The target was an AcrR family DNA-binding transcriptional regulator from Actinomycetes.

Target sequence: MPRVPAGERRQEFVNAAVEVIAAHGIDGATTRRIAEQARAPLATLHYCYDSKEDLFADVFDFVAARFQSVLADSDPHAGLAVTARELLRGVIGCYFESHSFAATTLELFSWAQRQPENRGTGVYERAFDTMRTILRNADQEKQLTAEAIDDIIDVIAALADGFAINWLTRGGQTLADEQLNLVTSVLDSWLAARIGQAAAKRPRSRSRVKAASNRST

Starting binder sequence: MEEYYETLRELYRILKAMGNYTEIAEYLVKRTYRLIRRAEANPENSAAEIAMVEMLLEKIRERIRARAQ

Modelled complex:
């Protein structure tokens, strides 16, 4: 009789841990609660994981992989501004796809600041590295410094996390749609000005003034 | 895979008919479509994509039900 593959069973415990962290916080996410959520014996969980810390490492990897999956849909040939907008929509999309994922991700972010660097910052680092690579590729004319690219990532993260907190707290489909439109407009406006300033400061660039690209006919 | 495409197209038509094809709805539909495409391109190794497609289809149904009320 074939056994359930170990990877599939581990994924069931990761999914359960996401739900338990969302409901109880990371400090309340005991292995007993996780096994109960998975509808599996606690002994089965201990067979899959030597420790709760090993299970949480897989939860961190799951969160990072979800962001990476959504971010990989970006089209770098669409140009820097469109790519940045798609990254914002992708990060917000991860939160909107699953309430428990959003709640757990924010709990992990809050918890990580209190932890040694090796585990708590890994999710941020992988998501930021992915966005950095995508934005550098989208900046084909190399108009932006590494610092300017990091500023874009910081703005995307702030807008997306602010969206997530508001959505988790206030709810409502109409509010979420309105807020996405607002944060997208904020990113678009800020980025257009940022690109214009960066182009004006480069010595060999005759800046095509950002205002011209914003003017409609 | 064809059943997933058919389900997504029907939900898309309902969203459009309701006037409920917002930016979030567009995100969900496009994301689901791309995942179906990725699962179709590598069917031997598509279990994660299919699980996500099923979750996203249900999310779209939830939006339709919420708006209908």

None of these binders was made or assayed, so all structures and effects on binding are computed predictions.

## Design 1: L56→A

L56, on the binder's third helix, rested against the target's E97. Trimming it to alanine was predicted to diminish binding, and the starting binder remained the parent sequence. The model could not place the variant reliably, so its contacts were unknown. Leucine probably supplied useful packing against the aliphatic part of the glutamate, which a lone methyl group would struggle to reach.

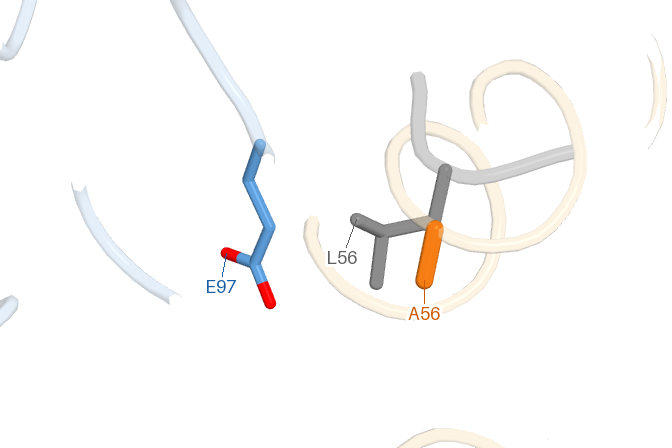
L56→A beside the target's E97, with the old side chain in gray, the new one in orange and target residues in blue. Only one of the repeated predictions is pictured each time, with dashes for its possible hydrogen bonds; the text goes by what most predictions agree on, which may be fewer bonds.

## Design 2: R31→K

Lysine replaced R31, a residue of the binder's second helix that formed salt bridges with the target's D73 and E97, hydrogen-bonded to S69 and touched V70. By the model, this design was less likely to bind, and it was set aside. No dependable bound structure emerged. Since lysine kept the positive charge, the likely loss was arginine's broad guanidinium group, which can engage several partners at once.

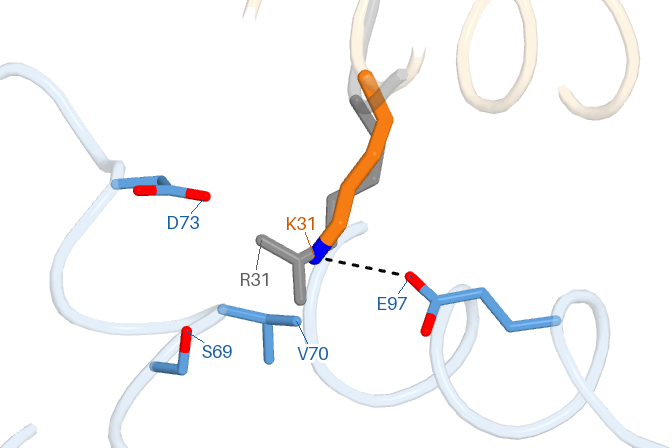
R31→K with the target's S69, V70, D73 and E97.

## Design 3: R34→N

One turn along the same helix, the binder's R34 lay against the target's D73 without forming a salt bridge. Substitution with asparagine was predicted to be beneficial, and this design became the parent sequence.

N34 still touched D73, while the binder's R31 gained packing against the target's S69 and a hydrogen bond to its backbone. The benefit may therefore have been indirect: a shorter, neutral residue between the binder's R31 and R38 could have eased crowding or charge repulsion and let R31 settle closer.

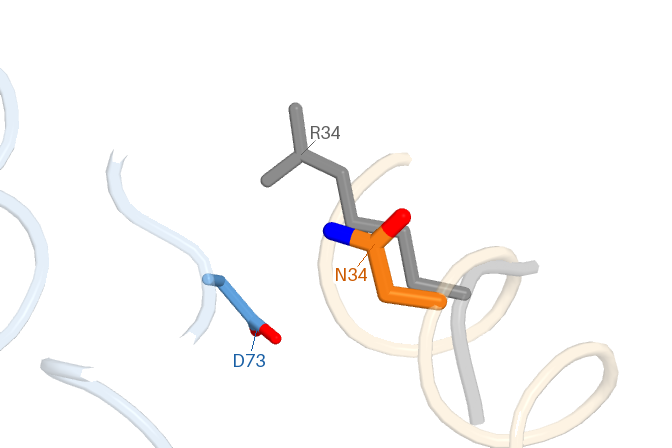
R34→N next to the target's D73.

## Design 4: I24→N and K59→M

This design changed two binder residues. I24, on the second helix, sat in a largely nonpolar patch made by the target's F96, A176, D177 and L180, and K59, on the third helix, also touched F96. Together the substitutions were predicted to be roughly neutral, and neither was kept.

The binder, however, was modelled in a different position. N24 only grazed the target's R66 and S69, while M59 met Q68, A72 and T130. The similar outcome thus described another interface and was no evidence that the original patch tolerated asparagine. The effects of the two substitutions could not be separated.

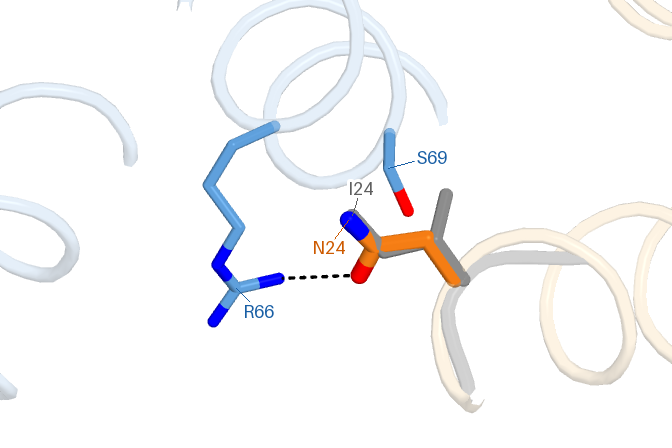
I24→N near the target's R66 and S69, with the old binder superimposed on the new pose.

## Design 5: R63→G

R63, on the binder's third helix, made a salt bridge with the target's D177 and leaned on Q173. Glycine in its place was predicted to destabilize the complex severely, leaving the parent sequence unchanged. The variant had no trustworthy placement on the target. Two costs plausibly combined: the side chain that reached the target was gone, and glycine's flexibility tends to weaken a helix.

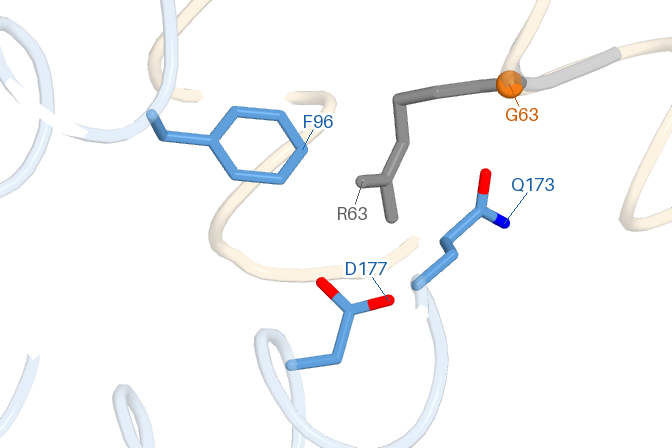
R63→G with the target's F96, Q173 and D177, the variant overlaid on the parent's pose.

## Design 6: E23→Y

Near the start of the binder's second helix, E23 paired with the target's R89 in a salt bridge and touched L180. The tyrosine substitution was predicted to be deleterious and was dropped. The model did not settle on a bound arrangement, so no contacts were available to explain why. The salt bridge was necessarily forfeited, but the bulky, rigid ring may also have fitted poorly beside R89 and L180.

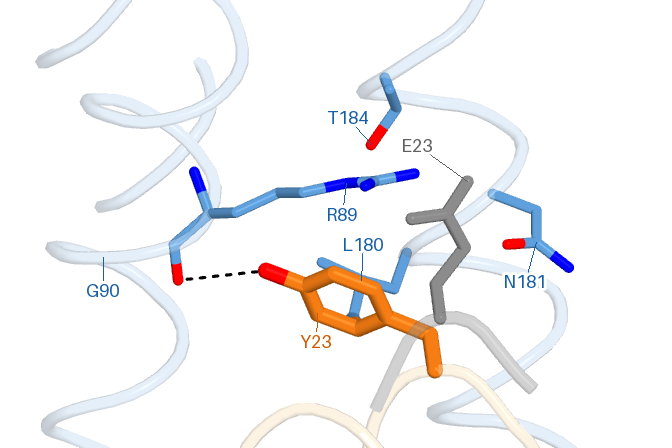
E23→Y among the target's R89, G90, L180, N181 and T184.

## Design 7: R63→S

Serine was next to replace the binder's R63, the partner of the target's Q173 and D177. The model predicted diminished binding, and arginine stayed. Again the position of the binder was uncertain. The penalty was smaller than with glycine, consistent with a less flexible backbone, but serine was probably still too short to span the gap to the target.

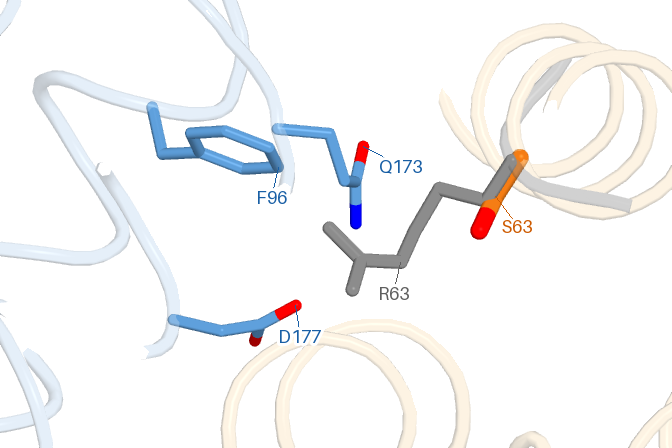
R63→S facing the target's F96, Q173 and D177.

## Design 8: Y27→F

Y27, on the binder's second helix, lay across the target's R89, G93 and E97 and hydrogen-bonded to E97. Phenylalanine, which removed only the hydroxyl, was predicted to destabilize the complex and was not adopted.

F27 retained contact with G93 alone. The hydroxyl appeared to do double duty, bonding to the glutamate and holding the ring where it could cover more of the target's helix.

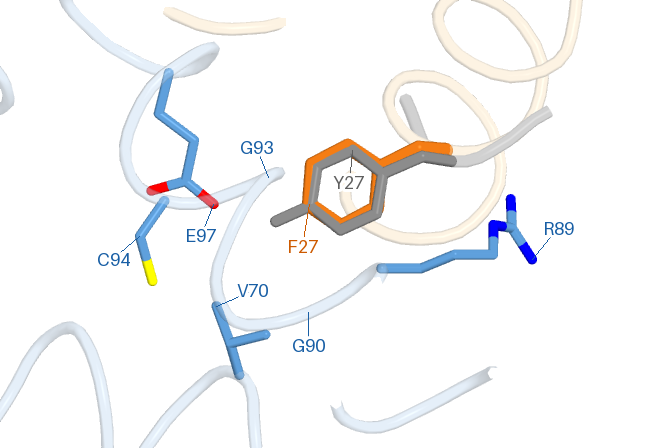
Y27→F with the target's V70, R89, G90, G93, C94 and E97.

## Design 9: Y27→F and A68→S

Here the same substitution at the binder's Y27, the hydrogen-bond partner of the target's E97, was combined with serine at A68, which lay at the end of the third helix and had no consistent contact with the target. The pair left the binder less likely to bind, by the model, and the parent sequence stood. No reliable complex was obtained. The missing hydroxyl could account for the result, given the previous design, and there was no sign that A68→S made up for it.

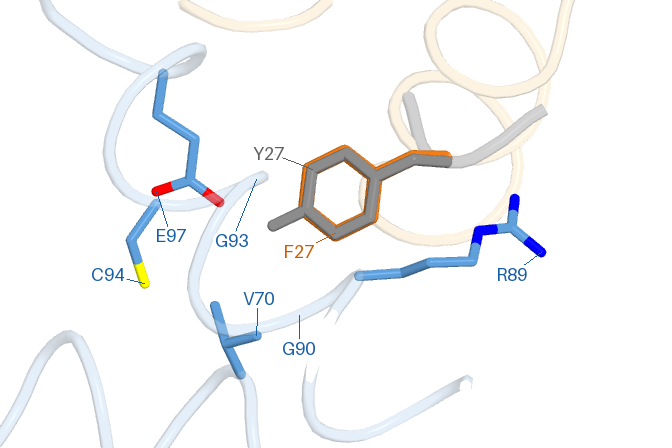
Y27→F in the double substitution, with the target's V70, R89, G90, G93, C94 and E97.

## Design 10: I24→M

The binder's I24, nestled against the target's F96, A176, D177 and L180, was this time changed alone, to methionine. This was predicted to boost binding, and M24 joined N34 in the parent sequence.

Methionine kept the contacts with F96, A176 and L180 but no longer touched D177. With no new partner, the contacts did not fully explain the gain. A flexible, unbranched chain may have conformed better to the nonpolar patch while avoiding the charged aspartate, and methionine generally suits a helix better than isoleucine does.

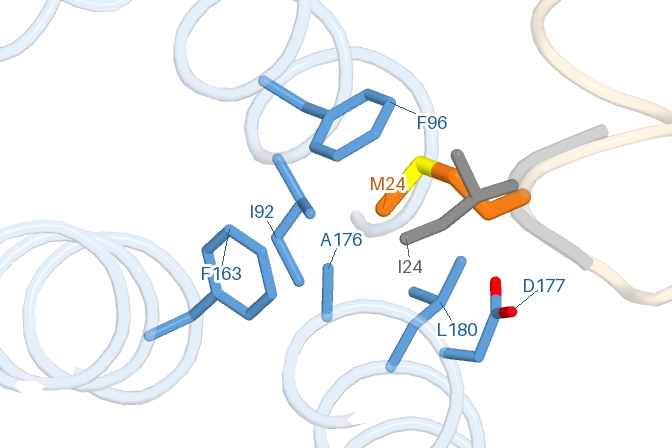
I24→M amid the target's I92, F96, F163, A176, D177 and L180.

## Design 11: E23→Q

Glutamine preserved the size of the binder's E23, which touched the target's L180, but removed the charge behind its salt bridge with R89. The substitution was predicted to stabilize the complex and was carried forward.

Q23 stayed against L180, formed hydrogen bonds with the target's N181 and T184, and made a backbone hydrogen bond with R89. The binder's K30 also ceased to sit close to the like-charged R89. An amide can both donate and accept hydrogen bonds, and the new network apparently outweighed the salt bridge. This suggested that tyrosine's difficulty here had been its shape more than its lack of charge.

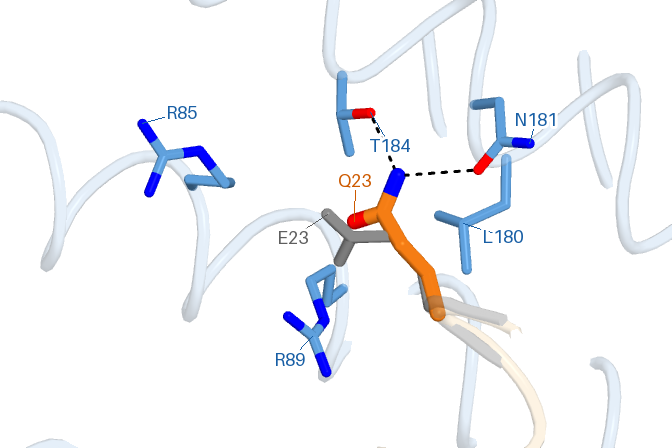
E23→Q with the target's R85, R89, L180, N181 and T184.

## Design 12: M24→S

The binder's M24, in contact with the target's F96, A176 and L180, was exchanged for small, polar serine. The predicted effect was deleterious, so methionine was retained.

S24 still touched F96 and made side-chain and backbone hydrogen bonds with D177, but it lost A176 and L180. Nearby, the binder's Q23 lost its bond to T184 and traded its backbone bond with R89 for a side-chain one, while the binder's E26 lost a salt bridge with R89. The added polar bonds seemingly could not repay the lost nonpolar packing and the disturbance to neighbors.

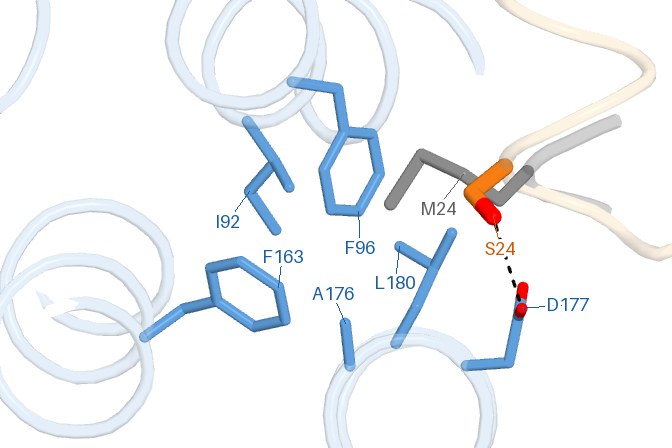
M24→S amid the target's I92, F96, F163, A176, D177 and L180.

## Design 13: Y27→S

In the parent sequence, the binder's Y27 now covered the target's R89, G90, G93 and E97 and still hydrogen-bonded to E97. Serine offered a hydroxyl without the ring. By the model, this design was far less likely to bind, and it was discarded. Its placement could not be resolved. Glycines leave a shallow, open stretch on a helix that suits a flat ring, and serine could probably neither cover that stretch nor carry its hydroxyl as far as E97.

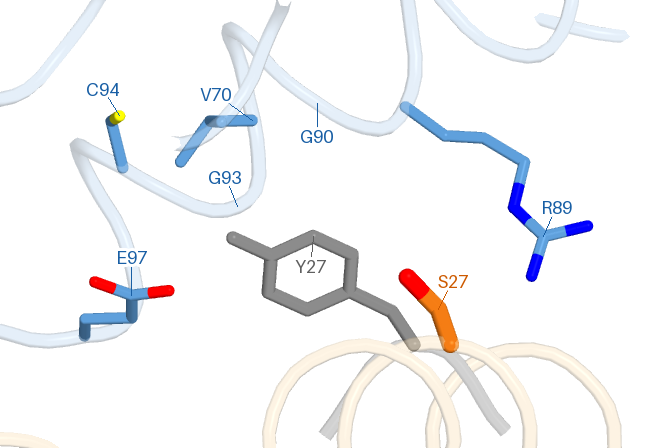
Y27→S overlaid on the parent's pose, with the target's V70, R89, G90, G93, C94 and E97.

## Design 14: Y27→A

Alanine at the binder's Y27 removed both the ring lying over the target's G90 and G93 and the hydroxyl bonded to E97. Binding was predicted to diminish sharply, and tyrosine stayed in place. The model gave no credible bound structure. Because alanine favors helices, lost contact was a likelier cause than a weakened helix. Both small residues cost more than phenylalanine had in an earlier parent sequence, suggesting that ring and hydroxyl each contributed.

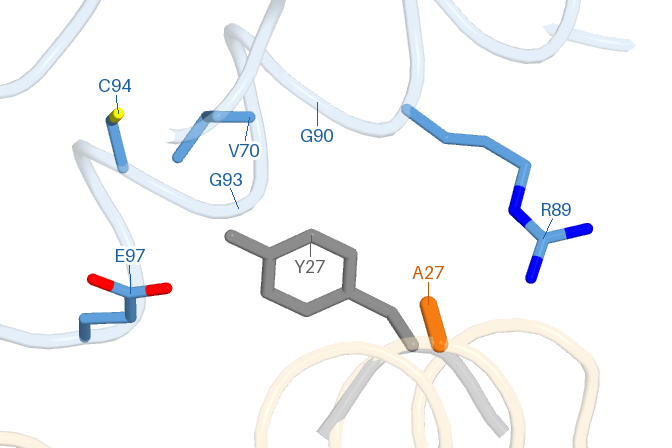
Y27→A overlaid on the parent's pose, with the target's V70, R89, G90, G93, C94 and E97.

## Design 15: E26→D and R63→Y

On the binder's second helix, E26 formed a salt bridge with the target's R89. On the third, R63 formed one with D177, and both touched and hydrogen-bonded to Q173. Changing them to aspartate and tyrosine, respectively, was predicted to boost binding, and both substitutions were kept.

D26 preserved the bridge to R89. Y63 lay against F96, Q173 and D177 and hydrogen-bonded to D177. Elsewhere, the binder's Y27 reached the target's V70, and its A66 reached Q173. Against these gains, the binder's T22 lost its hydrogen bond to D177, Q23 lost its backbone bond with R89, and K30 again approached R89. Unlike glycine or serine, tyrosine plausibly had the reach to replace arginine while adding aromatic packing, although neither substitution was tried alone and the credit belonged to the pair.

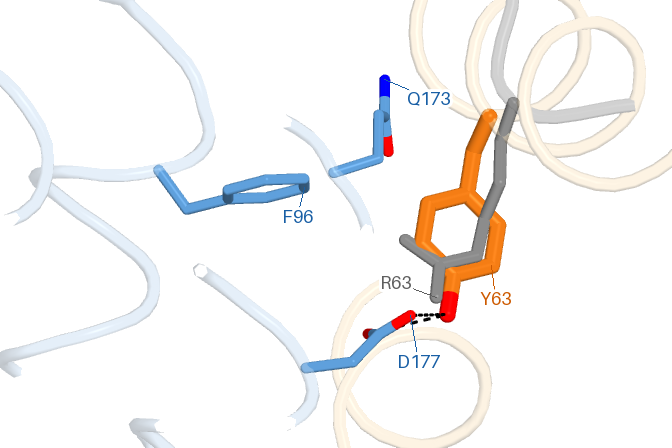
R63→Y with the target's F96, Q173 and D177.

## What the predictions favored

The best design overall carried E23→Q, I24→M, E26→D, R34→N and R63→Y. By the model, it was far more likely to bind than the starting binder, and its interface was predicted with confidence.

Final binder sequence: MEEYYETLRELYRILKAMGNYTQMADYLVKRTYNLIRRAEANPENSAAEIAMVEMLLEKIREYIRARAQ

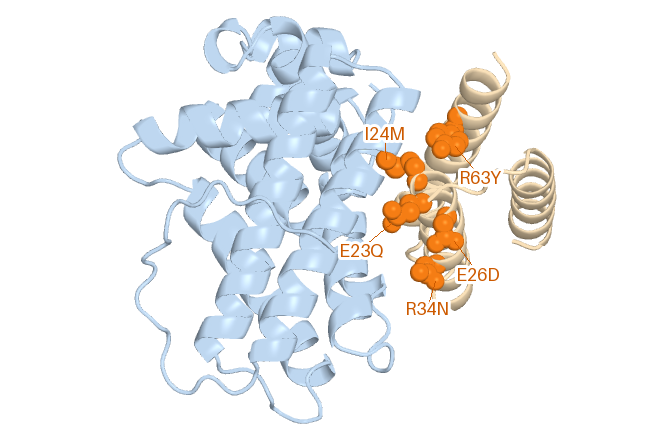
The whole final complex, with the target in pale blue, the binder in pale orange and side chains that differ from the start as orange spheres.

The predictions favored an interface carried mainly by the binder's second helix. Position 27 called for tyrosine, with its ring over the target's G90 and G93 and its hydroxyl on E97. Position 31 preferred arginine, linking the target's S69, D73 and E97. Position 24 did best with nonpolar methionine against the target's F96, A176 and L180. Neutral amides suited the flanks, with glutamine at 23 facing the target's N181 and T184 and asparagine at 34 beside D73. Either acidic residue at 26 could pair with the target's R89. On the third helix, the model favored leucine at 56 against the target's E97 and a long side chain at 63 able to bond to D177, with tyrosine doing best in the company of D26.

The substitutions to avoid, by these predictions, were small residues at binder positions 24, 27, 56 and 63, tyrosine at 23, and the seemingly conservative Y27→F and R31→K. Reach, shape and hydrogen-bond geometry appeared to matter more on this target than charge alone.